The target is the ribonuclease VapC from Planctomycetota.

Target sequence: MSDVVVDSSVVAKWFAPEPNSVKARRLLKDVPAAGDRLVILDLAFAEVANAIWNKHRRKLMTRAEAEGSIANLLNSPLHAESAARLLKSAFEIAVKYDRAVYDAMFVALAHDLGIKGVTADEPLYNTTHADFPQIMLLRNWP

Starting nanobody, numbered sequentially along the chain: EVQLVESGGGLVQAGGSLRLSCVASGIDLEDEYLAWYRQPPGNERDWVATIIVSIVAYADSVKGRFTVSRDNAKNTLYLQMNSLEPEDTATYYCWDQFQNIWGQGTLVTVSS

Predicted starting complex, target first:
């Protein structure tokens, strides 16, 4: 097993009972157990925090539950990479595939590092997988 | 079916220690999102600590005094509480977020 890039759609599932949360927790267990790293963009922390905040705002989490989730996010075994260094390549991907730059940055990171990228964003996978075969859907994680 | 059973609560003098246990059945604790919450008398439940797989986080009010650990062979989650203060008086609950299952709670009373 190698280092694995994950995006905010995968990490958010650690903190909520959602479809494929079991697969997301298996990633959290298996990759570090193999001695490898879970790699994420630094900006994805804000994206996950926003997902947690939105669940609280929608009354799907209490204040205490949301605060606990933020604390667990900060203690997660995530290796952060700078989004800024990928900006040019991410912009080219965003233009080519008509995707938001922040989604394209995930693809750019996996490509730059030459490693698998796991996402729960099916539209992102469907539009990019043919040219970036290292991109994998979370539901297909073994 | 999933069940969580807390034990280990009781009366303790300020400055003392207690270890709470949460024994799970119907699930393997290793793979679950488990938390300790507490409900002080007349108040809402407050978050104390959470363990997700290998990640542990603590509320600021308990950091350095409380420690979460897990014994997978016994399928048991522990909360070691040291340097207890009267403000720690509460019913303590174990919670599995993904199953949305709470234990029945164990009362901790810290006297001054």

All structures and binding effects described here are predictions from evaluating modelled interfaces, not measurements.

The first variant, T50Y+V53W, is predicted to bind worse than the starting design. Both changes add bulk to CDR2. Y50 keeps the threonine's contact with target N72, adds a hydrogen bond to its backbone and reaches N75, while W53 extends the valine's contacts with target L28 and K29 to R25. These gains do not explain the decline, and the starting design remains the parent.

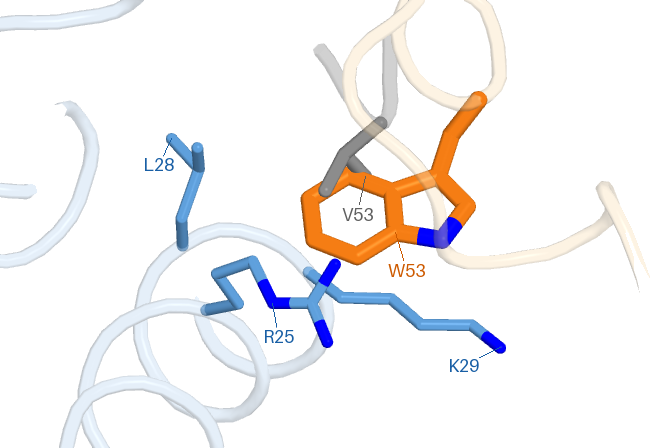
V53W beside target R25, L28 and K29, with the old side chain gray, the new one orange and target residues blue. Here and below, any dashes link polar atoms that lie close in one sampled model; the description keeps to bonds found in a majority of the models.

T50I+I55L also scores below the parent. I50 lies against target A71 and N72, but L55 only grazes N75, S76 and P77, whereas I55 nestles against these plus L28 and N72. Moving the branch point of that side chain probably spoils a close fit.

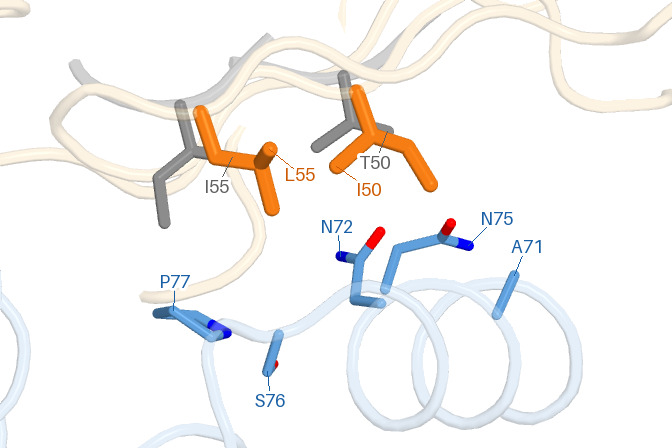
I55L and T50I near target A71, N72 and N75 to P77, with the old binder laid onto the new pose.

T50D+F98N is computed to be unfavorable. D50 hydrogen-bonds to target N72, but in CDR3 the ring of F98, which covers target A16, P17 and R25, gives way to an amide that hardly reaches V22 and R25. Losing that nonpolar cover is a plausible cost.

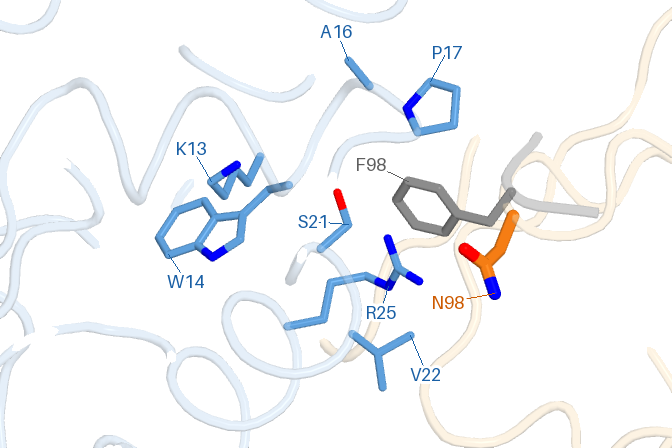
F98N with target A16, P17, V22 and R25.

V56T+Q97K is predicted to be tolerated, about level with the parent, and is not carried forward. T56 makes a backbone hydrogen bond to target N75, which the valine only brushes. K97 simply takes over the glutamine's hydrogen bond to the backbone of target F15.

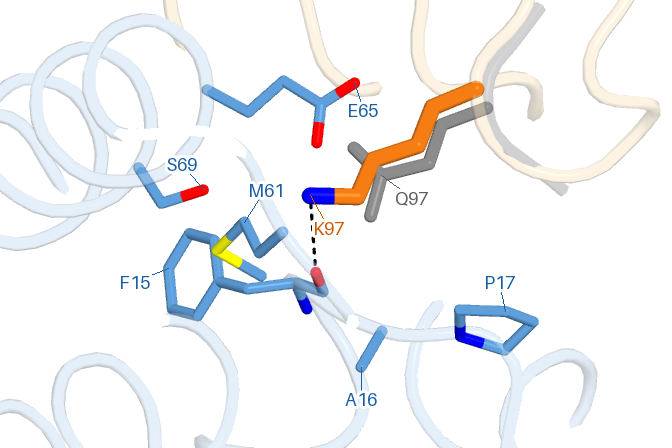
Q97K near target F15, E65 and S69.

I52G+V53I is predicted to be severely damaging. No reliable binding pose emerges, so its contacts cannot be read. In the parent, I52 rests on target F15 and N72. Glycine removes that side chain and makes the backbone more flexible, which seems a likelier cause than the extra carbon at 53.

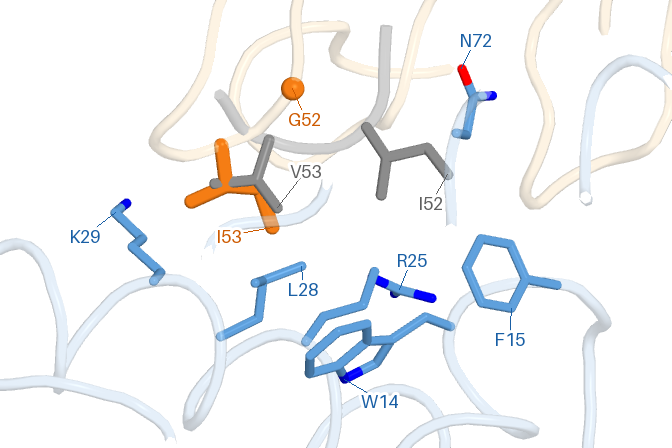
V53I and I52G with target F15, L28, K29 and N72.

E30Q+E32Q scores below the parent. Both changes remove a negative charge from CDR1. E30 forms a salt bridge with target K29, whereas Q30 finds no lasting partner, and position 32 has none before or after. This basic part of the target appears to prefer an acidic loop.

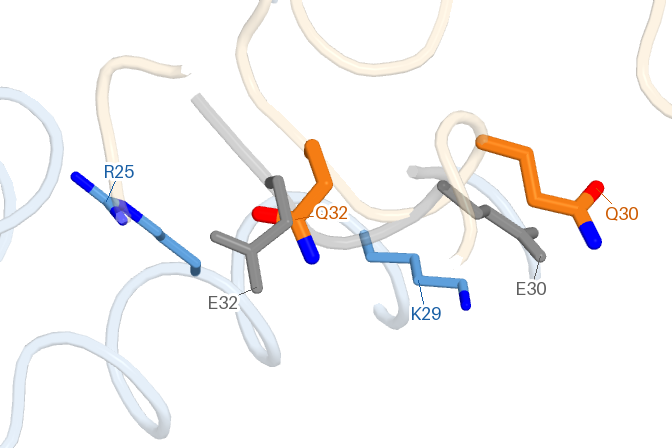
E30Q and E32Q near target R25 and K29.

I52W+F98D is predicted to bind worse. W52 spreads beyond target F15 and N72 to W14, R25 and L28, and hydrogen-bonds to N72. D98 forms a salt bridge with target R25 but gives up the phenylalanine's packing on A16 and P17. The new interactions may not repay that loss, or the indole may crowd its site.

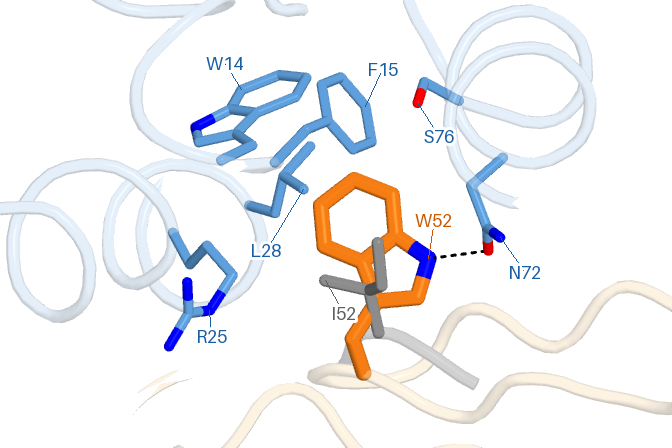
I52W among target W14, F15, R25, L28 and N72.

E30D+Q97K is computed to be favorable and becomes the new parent. The shorter D30 keeps the salt bridge to target K29. K97 trades the glutamine's hydrogen bond for packing against target F15 and E65 and a salt bridge with E65. CDR2 also gains contacts: V53 reaches target R25, and I55 touches target W14 and makes a backbone hydrogen bond to N72. Since Q97K brings no gain alongside V56T, the lysine cannot take sole credit.

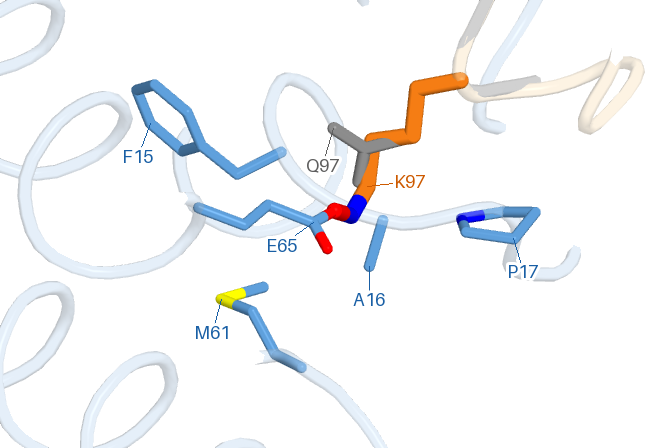
Q97K with target F15, M61 and E65.

E32H+V56P scores below this parent. Histidine, like glutamate, only skims target R25, and P56 retains the backbone hydrogen bond that V56 now makes to target N75. The losses lie elsewhere, as binder T50, I55 and K97 stop packing against target N72, W14 and F15, respectively. Proline may distort CDR2, though the lost charge at 32 could also matter.

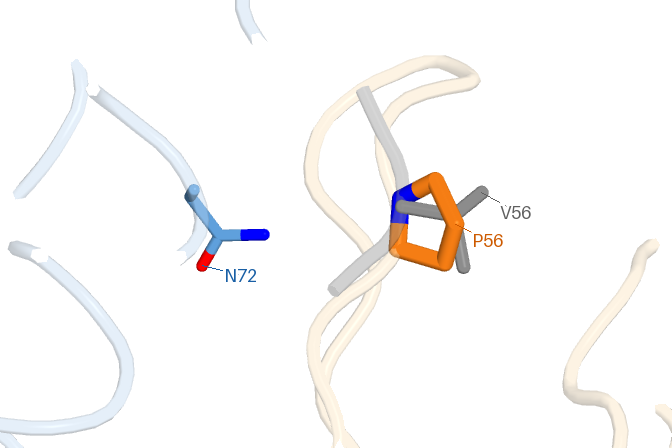
V56P near target N72.

Y33F+K97G is computed to be unfavorable. F33 still lies on target F15 but lacks the hydroxyl that bonds to S69. G97 loses the lysine's packing and its salt bridge to target E65, leaving only a faint contact with P17. Removing the lysine may be the greater cost, but the two changes are not separated.

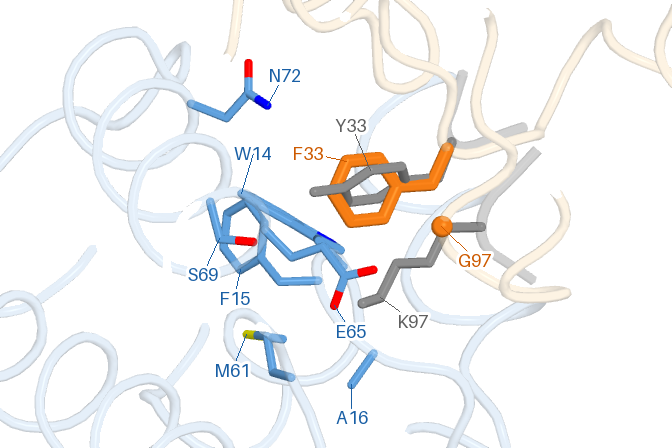
Y33F and K97G near target F15, E65 and S69.

D31E+Y33G is predicted to bind far better and becomes the parent. D31 offers only a backbone hydrogen bond to target R25, while the longer E31 keeps this, packs against K29 and forms salt bridges with both R26 and K29. G33 gives up the tyrosine's contacts with target F15 and S69, so these are evidently dispensable here. Meanwhile, binder E32 gains a salt bridge with target R25, binder F98 reaches W14, and binder K97 stops packing on E65. Removing the ring may let CDR1 settle against the basic helix as the longer acid reaches across it.

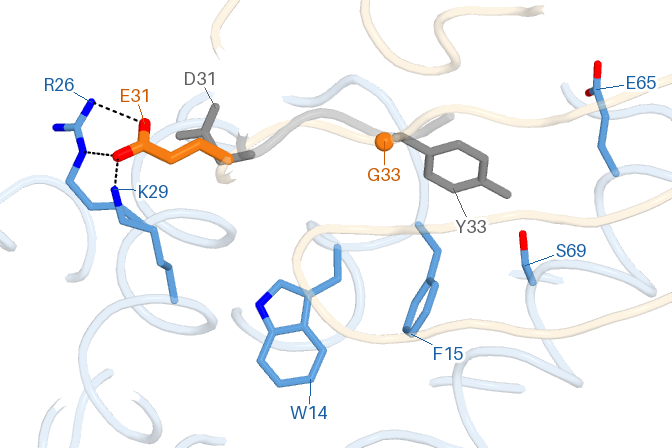
D31E and Y33G with target F15, R26, K29 and S69.

D30E+I55P is predicted to be very damaging and yields no dependable pose. Glutamate at 30 already pairs with target K29 in the starting design, so suspicion falls on the proline. It replaces an isoleucine that touches target W14, L28, N72 and N75 to P77, and it restricts a backbone that hydrogen-bonds to N72.

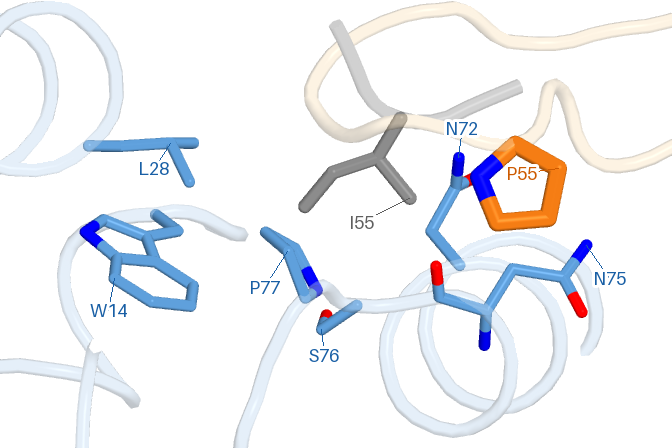
I55P with target W14, L28, N72 and P77, the variant laid onto the earlier design's pose.

I52Y+F98M scores far below the parent. Y52 retains the isoleucine's contacts with target F15 and N72 and adds W14. M98 keeps target A16, P17 and R25 and adds F15, but loses W14 and S21. Such modest shifts hardly explain so large a drop, although a bulky ring at 52 and a flexible chain at 98 could both fit less well.

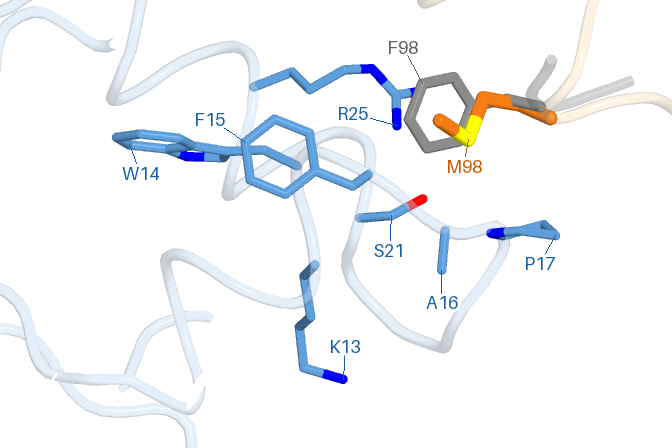
F98M among target W14, F15, A16, P17, S21 and R25.

D30T+I52P is predicted to bind much worse, with no trustworthy pose to inspect. Threonine cannot supply the charge that D30 pairs with target K29. Proline constrains CDR2 where I52 meets target F15 and N72. Either could be responsible.

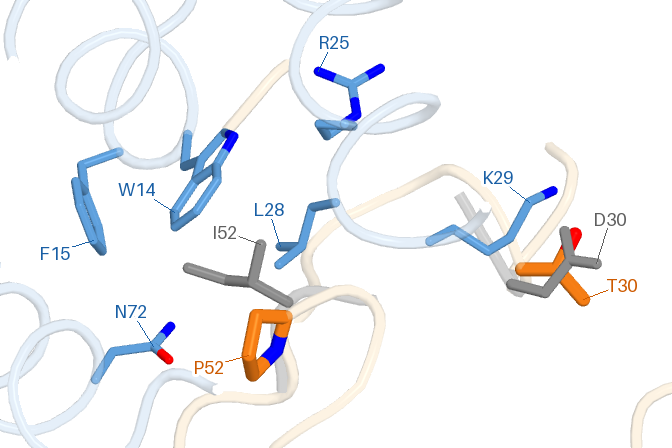
I52P and D30T near target F15, K29 and N72.

V56A+K97E is computed to be strongly unfavorable. A56 preserves the backbone hydrogen bond to target N75. In the parent, K97 now hydrogen-bonds to the backbone of target F15 and to S69, but E97 holds no stable contact. A carboxylate cannot donate such bonds and may be repelled by target E65. Binder E32 also loses its salt bridge to target R25, and binder T50 and I52 each lose an interaction with N72.

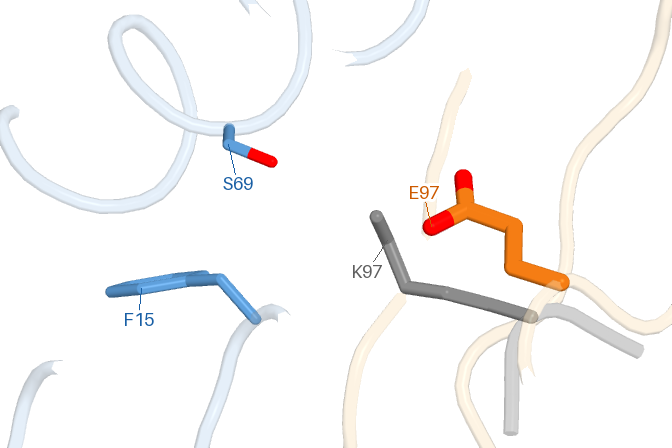
K97E with target F15 and S69.

The best design overall is therefore the last parent, carrying E30D+D31E+Y33G+Q97K. Its interface is modelled with confidence, and it is predicted to bind far better than the starting nanobody.

Final sequence: EVQLVESGGGLVQAGGSLRLSCVASGIDLDEEGLAWYRQPPGNERDWVATIIVSIVAYADSVKGRFTVSRDNAKNTLYLQMNSLEPEDTATYYCWDKFQNIWGQGTLVTVSS

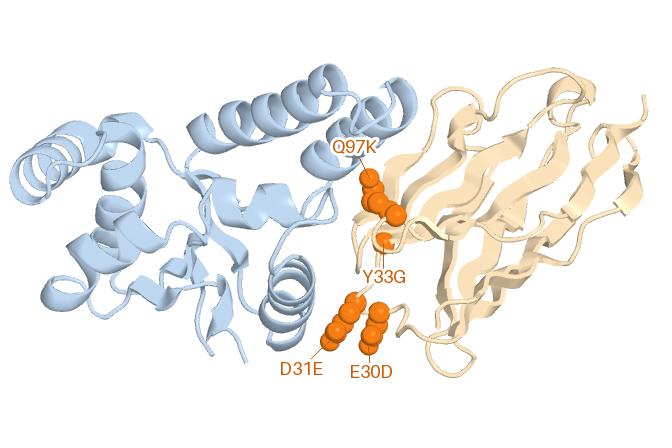
The final complex, with the target pale blue, the binder pale orange and side chains that differ from the start as orange spheres.

Against this target, the predictions favor an acidic CDR1, with binder D30, E31 and E32 facing target R25, R26 and K29, and glycine at 33 alongside the longer acid at 31. In CDR2 they favor compact, branched side chains: binder T50 against target N72, I52 on F15 and N72, V53 on R25, L28 and K29, and I55 between W14, L28 and the stretch from N72 to P77. Binder position 56 bonds through its backbone and accepts threonine in the one pairing tried. In CDR3 they favor a hydrogen-bond donor at 97, preferably lysine, near target F15, E65 and S69, and phenylalanine at 98 over target W14, A16, P17, S21 and R25.

Because the changes come in pairs, individual preferences remain inferences. The predictions argue against removing CDR1's negative charges, putting glycine or an acid at 97, replacing F98, or introducing proline, glycine or large aromatic rings into CDR2, even where a larger side chain touches more of the target.